User: The target is a Planctomycetota transcriptional regulator with an XRE-family helix-turn-helix domain: MKQVDVKAKFGQRLRDIRNQMGWSQEHLAAVVGLDRSYVGGVERGERNISIENICKLAEALEINPAVLFEQWGT

The starting binder is an antibody Fv: VH: EVQLQQSGAELVRPGASVKLSCTASGFTDPFGQAHWVKQRPEQGLEWIGRIITLISKTEYDPSFQGKATITADTSSNTAYLELSSLTSEDTAVYYCTRGDEESPNIMQYWGQGTSVTVSS VL: DIQMTQSPASLSASVGETVTITCRASGNIGSKLAWYQQKQGKSPQLLVYNANNLADGVPSRFSGSGSGTQYSLKINSLQPEDFGSYYCQHFPLSTPYTFGGGTKLEVK

The predicted pose of the binder on its target:
Amino acid sequence: MKQVDVKAKFGQRLRDIRNQMGWSQEHLAAVVGLDRSYVGGVERGERNISIENICKLAEALEINPAVLFEQWGT
Amino acid sequence: EVQLQQSGAELVRPGASVKLSCTASGFTDPFGQAHWVKQRPEQGLEWIGRIITLISKTEYDPSFQGKATITADTSSNTAYLELSSLTSEDTAVYYCTRGDEESPNIMQYWGQGTSVTVSS
Amino acid sequence: DIQMTQSPASLSASVGETVTITCRASGNIGSKLAWYQQKQGKSPQLLVYNANNLADGVPSRFSGSGSGTQYSLKINSLQPEDFGSYYCQHFPLSTPYTFGGGTKLEVK
Repeated sequence: MKQVDVKAKFGQRLRDIRNQMGWSQEHLAAVVGLDRSYVGGVERGERNISIENICKLAEALEINPAVLFEQWGT
Repeated sequence: EVQLQQSGAELVRPGASVKLSCTASGFTDPFGQAHWVKQRPEQGLEWIGRIITLISKTEYDPSFQGKATITADTSSNTAYLELSSLTSEDTAVYYCTRGDEESPNIMQYWGQGTSVTVSS
Repeated sequence: DIQMTQSPASLSASVGETVTITCRASGNIGSKLAWYQQKQGKSPQLLVYNANNLADGVPSRFSGSGSGTQYSLKINSLQPEDFGSYYCQHFPLSTPYTFGGGTKLEVK
């Protein structure tokens, strides 16, 4: 894997998944129990998301947390 | 221009399985969600389930759990519906549907339908 | 899960009349409701989404309305091509999706 900004890669993956589900940032935030601004910051790569919040996102999306780390573009 | 082309009619025996396909053409965006809908003769529409293709996540109506399996192959823009342990209750037309990138949850586009007839 | 009750089950009308079809949800669906038209032997076609937005290419004589648990599809000045079946559908952000039982619109 190239040395890349992992927060940006994670954020893009999360955004792509959310968009395919047809969810707004506000809806995702509500389901997870996080602020919309926090979710937006994560998607823009501005936040170093904790492993606990990664797992909360995965639970809300009903996916394995590992899916959030797949297809980080080559 | 845009089209969802479904596989041809199926005549199958009880207890068998069948796999139906739905191929998208003319769209500028790949499948985001693919949905399948059942319509028994002279009856209404039933939602079977969907796949969210980026993550291969499937969701089903509880009445189709164990009956239906939805998969997709994004490289060929094709979604599939497999029906197992067929009975006469499975005799129906099956439609695939999709939305677009802006509205992936809405059934904007429909295939022509595939007739499945289960008979001995 | 949300149940969708559509009425009437069938309706006879003449060309030029105005008809209204209703759909009641068992709980608040937040205007996440679509209407489809299905002509005999054809695939369904989207008419309305989000309760009141006409899909592309749908004539302005069709209109959707409602909120909460009560929704309607209105067809003004019925045309010969409007006869067929109509279905409402709840399309939540989560699953499952639920169709109404349908309304068959027949020429009188």

Where does it sit?

Expert: On the target helix carrying Asp16, Ile17, Gln20 and Met21, the following loop with Trp23, and nearby His27, Glu62 and Val67. Binder residues are marked VH or VL, target residues are unmarked, and numbering is sequential along each chain. All structures and binding effects here are computed, with none tested experimentally.

User: VH Ile52 rests against Gln20 and Met21, and VL Leu93 against Trp23 and His27. Is VH I52V + VL L93Y predicted to improve on the start?

Expert: Yes, and both changes carry forward. VH Val52 keeps its contacts, while VL Tyr93 retains a backbone hydrogen bond to Trp23 and also covers Gly22. A ring plausibly suits these aromatic neighbors, though neither change is isolated.

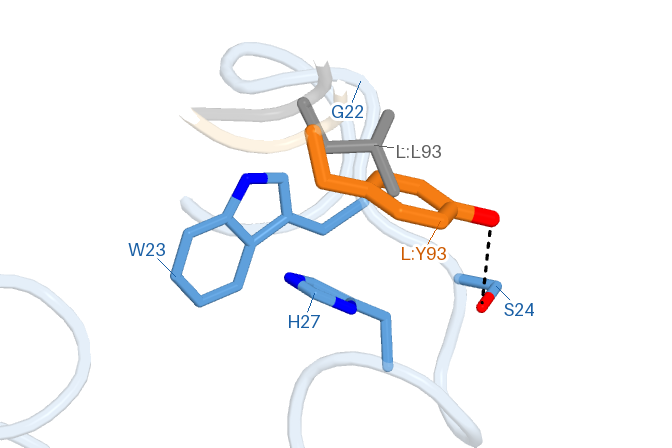
VL L93Y beside Gly22, Trp23, Ser24 and His27, with the old side chain gray, the new orange and target residues blue. Only one of the repeated predictions is pictured each time, with dashes for its possible hydrogen bonds; some don't hold up in repeat predictions, and the text doesn't count them.

User: VL Ser94 has no lasting target contact. What is the expected affinity change for VL S94N?

Expert: None to speak of, so serine stays. Asparagine only grazes Trp23, probably too lightly to matter.

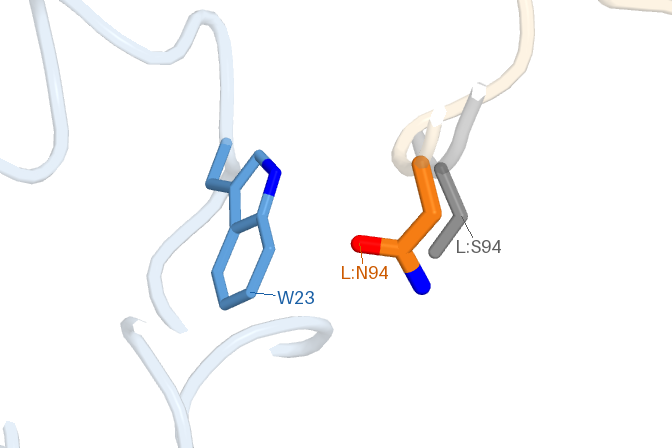
VL S94N near Trp23.

User: VL Thr95 also sits clear of the target. Does VL T95P weaken the modeled hold?

Expert: No, it becomes firmer, and this is now the best design so far. Proline makes no steady contact either, so any benefit is presumably indirect, perhaps from stiffening CDR-L3.

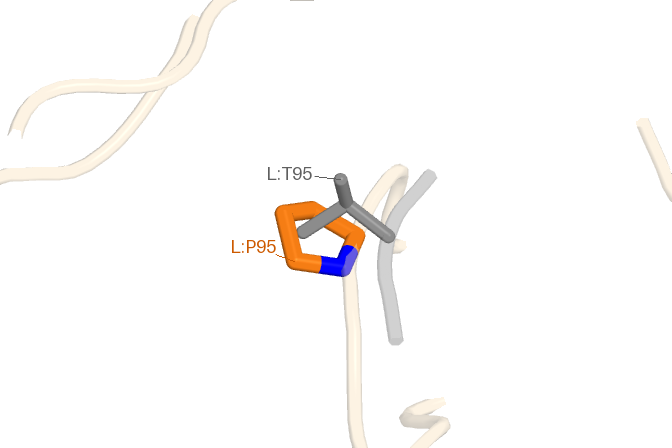
VL T95P, with no target residue close enough to draw.

User: VL Pro92 makes no regular contact. Is VL P92G a predicted improvement?

Expert: No, a large step backward, with no reliable bound arrangement. Flexible glycine may remove the restraint that positions VL Tyr93.

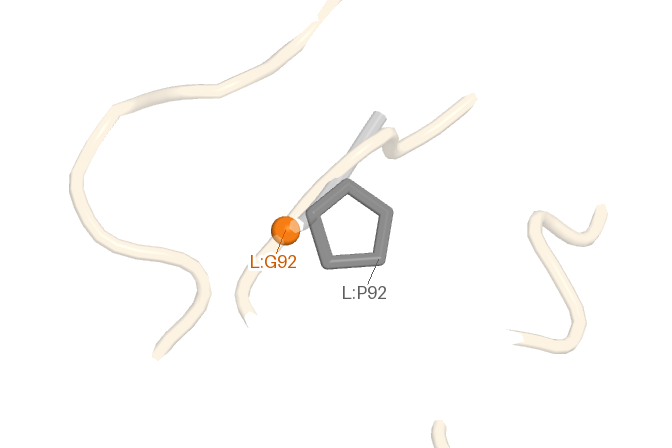
VL P92G, with no target residue within drawing range.

User: VL Tyr93 lies against Trp23 and His27, and VL Ser94 brushes Trp23. What affinity change is expected from VL Y93I + S94P?

Expert: A large decrease. Isoleucine still meets both rings but loses the backbone hydrogen bond to Trp23, and proline makes no lasting contact. Either change could distort the loop.

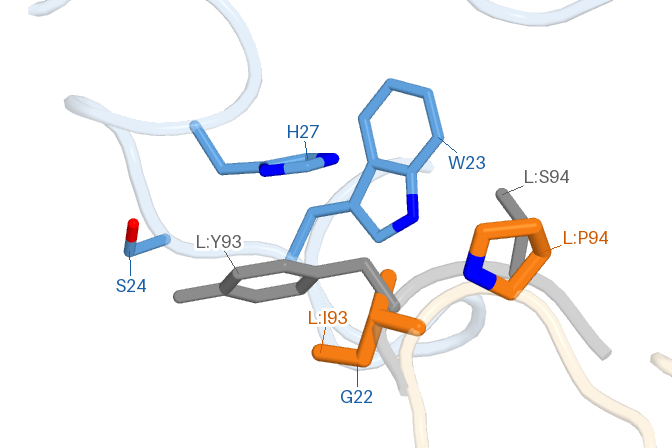
VL Y93I + S94P by Gly22, Trp23, Ser24 and His27.

User: VH Gly32 and VH Thr53 each skim Gln20. Does VH G32Q + T53S reduce the predicted hold?

Expert: Yes, it is reduced. Both replacements still only skim Gln20, so the contacts don't explain the loss.

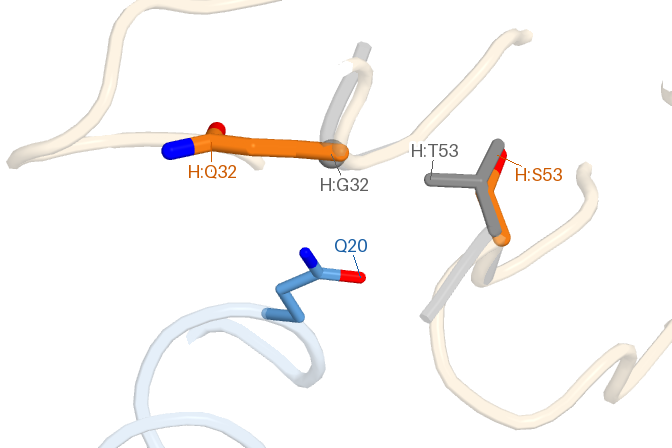
VH G32Q + T53S near Gln20.

User: VH Leu54 covers Asp16 and Ile17, and its backbone hydrogen-bonds to Gln20. Is VH L54Q predicted to beat the best design so far?

Expert: No, it is much worse. Glutamine rests on Gln20 but loses those interactions, and VH Gln33 loses its bond to the Met21 backbone. A polar amide probably suits the greasy Ile17 surface poorly.

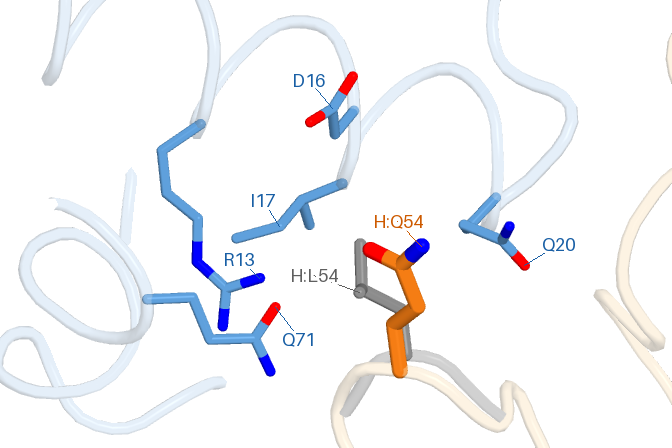
VH L54Q among Arg13, Asp16, Ile17, Gln20 and Gln71.

User: Given VH Gly32's faint contact with Gln20, what is the expected affinity change for VH G32P?

Expert: Essentially none, so glycine stays. Proline settles against Gln20, but the added contact apparently brings no net benefit.

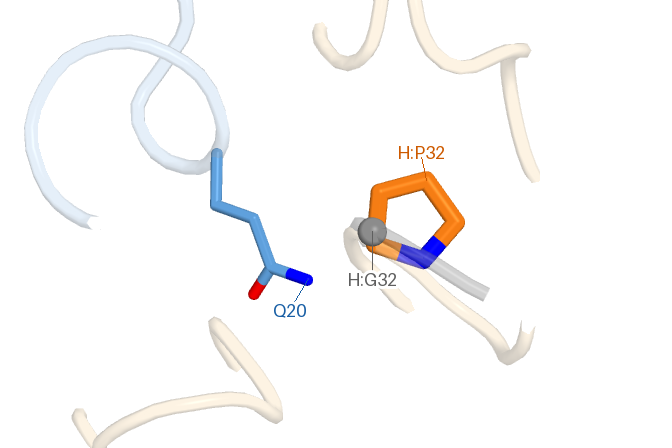
VH G32P beside Gln20.

User: VH Thr53 only grazes Gln20. Does VH T53L loosen the modeled hold?

Expert: No, it tightens, making this the best design so far. Leucine itself has no steady target contact. Gln20 loses its hydrogen bond to the VH Leu54 backbone but gains bonds to VH Asp29 and the VH Gly32 backbone. Leucine may help by shifting how CDR-H1 and CDR-H2 sit around Gln20.

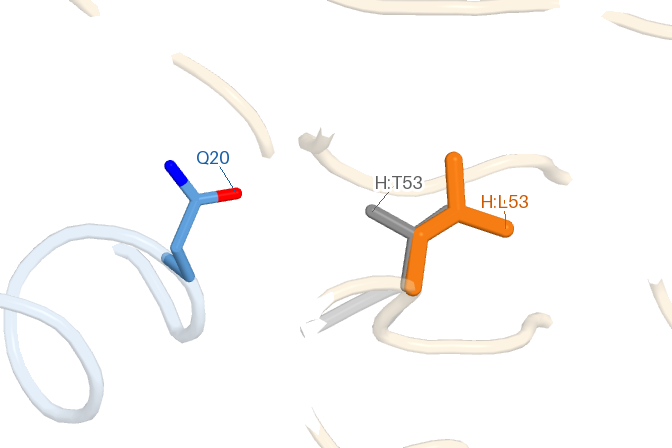
VH T53L near Gln20.

User: VH Arg50 brushes Met21, and VH Val52 sits against Gln20 and Met21. Is VH R50Y + V52Q a predicted improvement?

Expert: No, a major setback, leaving no trustworthy placement on the target. Glutamine may be too polar for Met21, or tyrosine may crowd the site; the two effects cannot be separated.

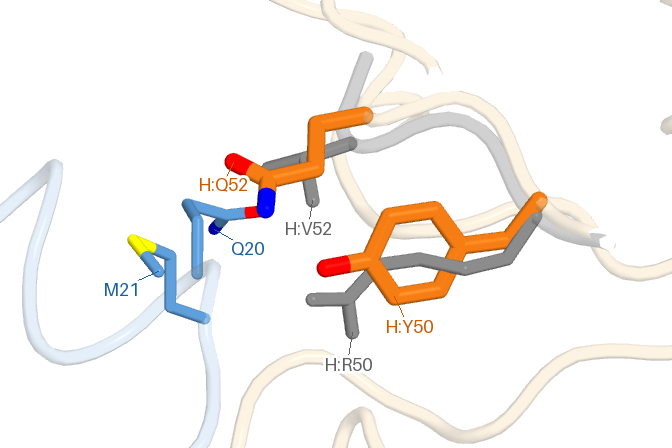
VH R50Y + V52Q, laid onto the earlier design's pose, by Gln20 and Met21.

User: VH Phe31 skims Gln20. VL Tyr93 lies on Trp23 and His27 and now also hydrogen-bonds to Ser24. What affinity change is expected for VH F31Y + VL Y93R?

Expert: A steep decrease. VH Tyr31 just grazes Gln20 and Gln71. VL Arg93 keeps the backbone bond to Trp23 and adds a hydrogen bond to His27, but gives up the Trp23 packing and the Ser24 bond. The lost packing is a plausible cause, though VH F31Y may contribute.

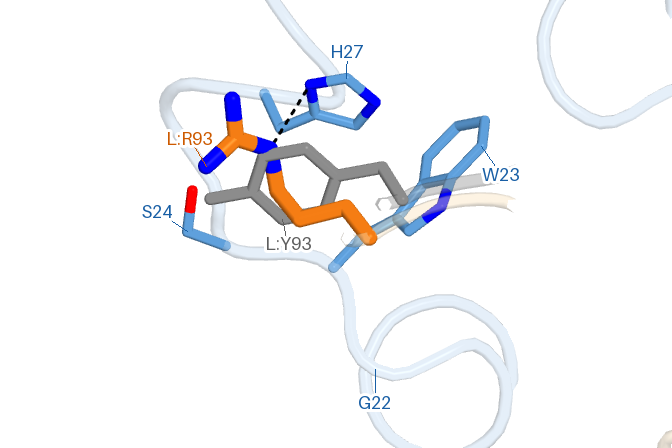
VL Y93R by Gly22, Trp23, Ser24 and His27.

User: With VL Tyr93 touching Trp23, Ser24 and His27, does VL Y93F reduce the predicted hold?

Expert: No, it is about the same, and tyrosine stays. Phenylalanine loses the Ser24 bond while keeping the rest, which suggests the hydroxyl is dispensable when the ring remains.

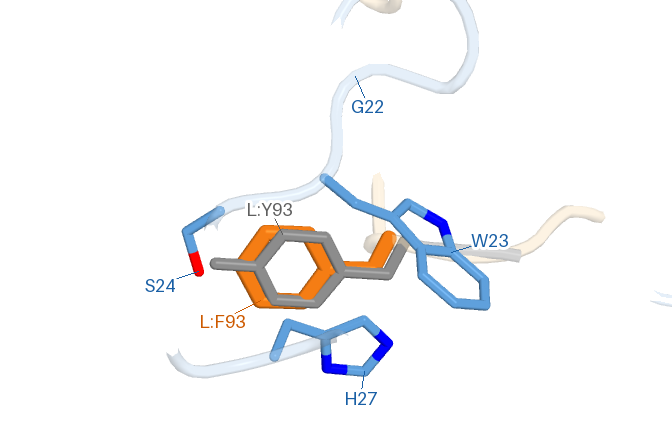
VL Y93F next to Gly22, Trp23, Ser24 and His27.

User: VH Gln33 hydrogen-bonds to the backbone of Gln20 and Met21. Is VH Q33L predicted to be better?

Expert: No, a step backward. Leucine leans on Gln20 but cannot make those bonds, and VH Asp29 and VH Gly32 lose theirs too. New bonds from VH Arg50 to the Met21 backbone and the VH Leu54 backbone to Arg13 apparently fail to compensate. Exposed carbonyls at a helix end likely prefer a donor such as glutamine.

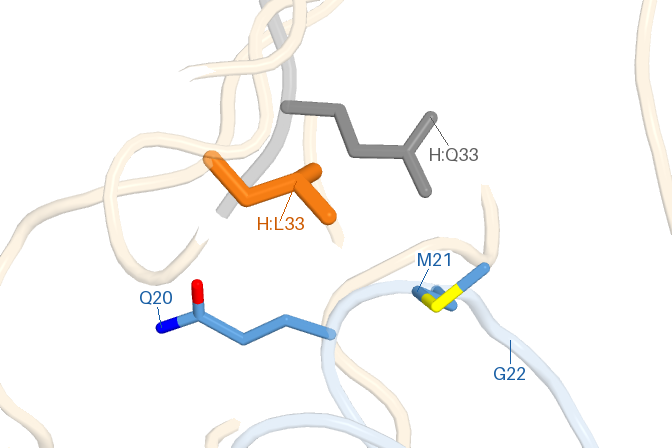
VH Q33L beside Gln20, Met21 and Gly22.

User: VH Lys57 lies along Glu62 and Ile63, forming a salt bridge with Glu62. What is the expected affinity change for VH K57R?

Expert: A large decrease. Arginine keeps the salt bridge, touches Met21 and bonds to the Leu61 backbone, but leaves Ile63. The contacts hardly explain so large a loss; its broader tip may fit poorly.

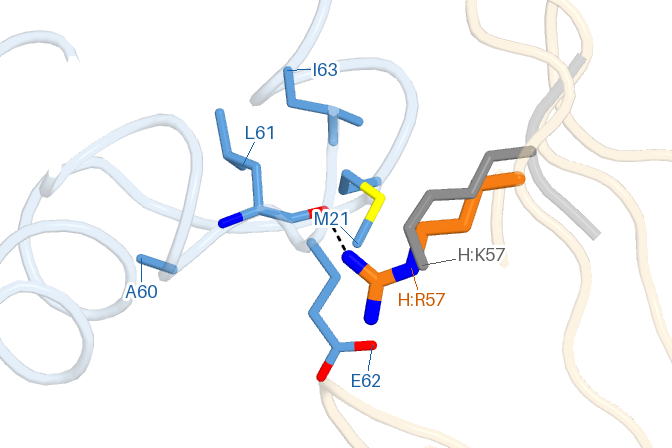
VH K57R among Met21, Leu61, Glu62 and Ile63.

User: VH Leu54 covers Asp16, Ile17 and Gln20, while VH Ile55 meets Ile17 and Val67. Does VH L54I + I55V weaken the modeled hold?

Expert: Yes, greatly. VH Ile54 loses Ile17, although VH Val55 keeps its partners and adds Ile63. The bonds from VH Asp29 and VH Gly32 to Gln20 also disappear. Both replacements are hydrophobic, so shape probably matters here, though either could be responsible.

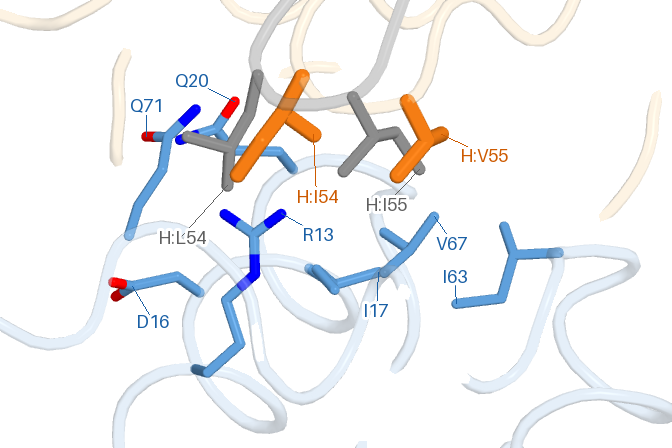
VH L54I + I55V by Asp16, Ile17, Gln20, Ile63 and Val67.

User: The VH Gly32 backbone bonds to Gln20, and VL Tyr93 contacts Trp23, Ser24 and His27. Is VH G32N + VL Y93F a predicted improvement?

Expert: No, it is far worse. VL Phe93 again gives up only the Ser24 bond. VH Asn32 presses against Gln20, and both its backbone bond and the one from VH Asp29 are lost. Since VL Y93F alone is neutral, VH G32N is the likely cause, perhaps by disturbing the loop around Gln20.

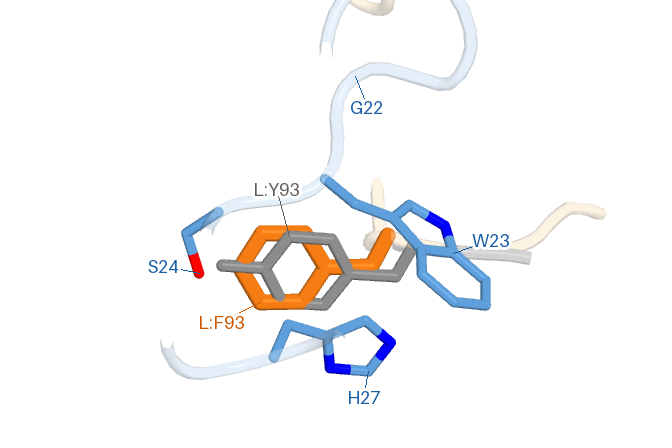
VL Y93F alongside Gly22, Trp23, Ser24 and His27.

User: Which design is best overall?

Expert: The one carrying VH I52V + T53L and VL L93Y + T95P. It is predicted to bind far better than the start, with moderate confidence in its interface. Its sequence is: VH: EVQLQQSGAELVRPGASVKLSCTASGFTDPFGQAHWVKQRPEQGLEWIGRIVLLISKTEYDPSFQGKATITADTSSNTAYLELSSLTSEDTAVYYCTRGDEESPNIMQYWGQGTSVTVSS VL: DIQMTQSPASLSASVGETVTITCRASGNIGSKLAWYQQKQGKSPQLLVYNANNLADGVPSRFSGSGSGTQYSLKINSLQPEDFGSYYCQHFPYSPPYTFGGGTKLEVK

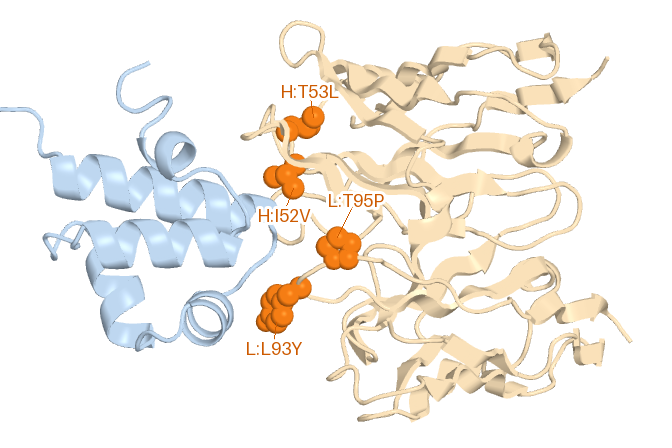
The final complex, with the target pale blue, the binder pale orange and side chains that differ from the start as orange spheres.

User: What does this target want from a binder?

Expert: The predictions favor hydrogen bonds around Gln20 and Met21, supplied by VH Asp29, the VH Gly32 backbone and the VH Gln33 amide. Alongside these, they favor well-fitted hydrophobic side chains: VH Val52 on Met21, VH Leu54 on Ile17, and VH Ile55 on Ile17 and Val67. Glu62 is best met by lysine at VH 57, and Trp23 and His27 by tyrosine or phenylalanine at VL 93. Behind the interface, VH Leu53, VL Pro92 and VL Pro95 seem to support the loops.

The predictions argue against glutamine at VH 54, leucine at VH 33, arginine at VH 57 and glycine at VL 92. From paired changes, they also caution against amide side chains at VH 32 and VH 52, isoleucine or arginine at VL 93, and reshaping the VH 54 and 55 pair.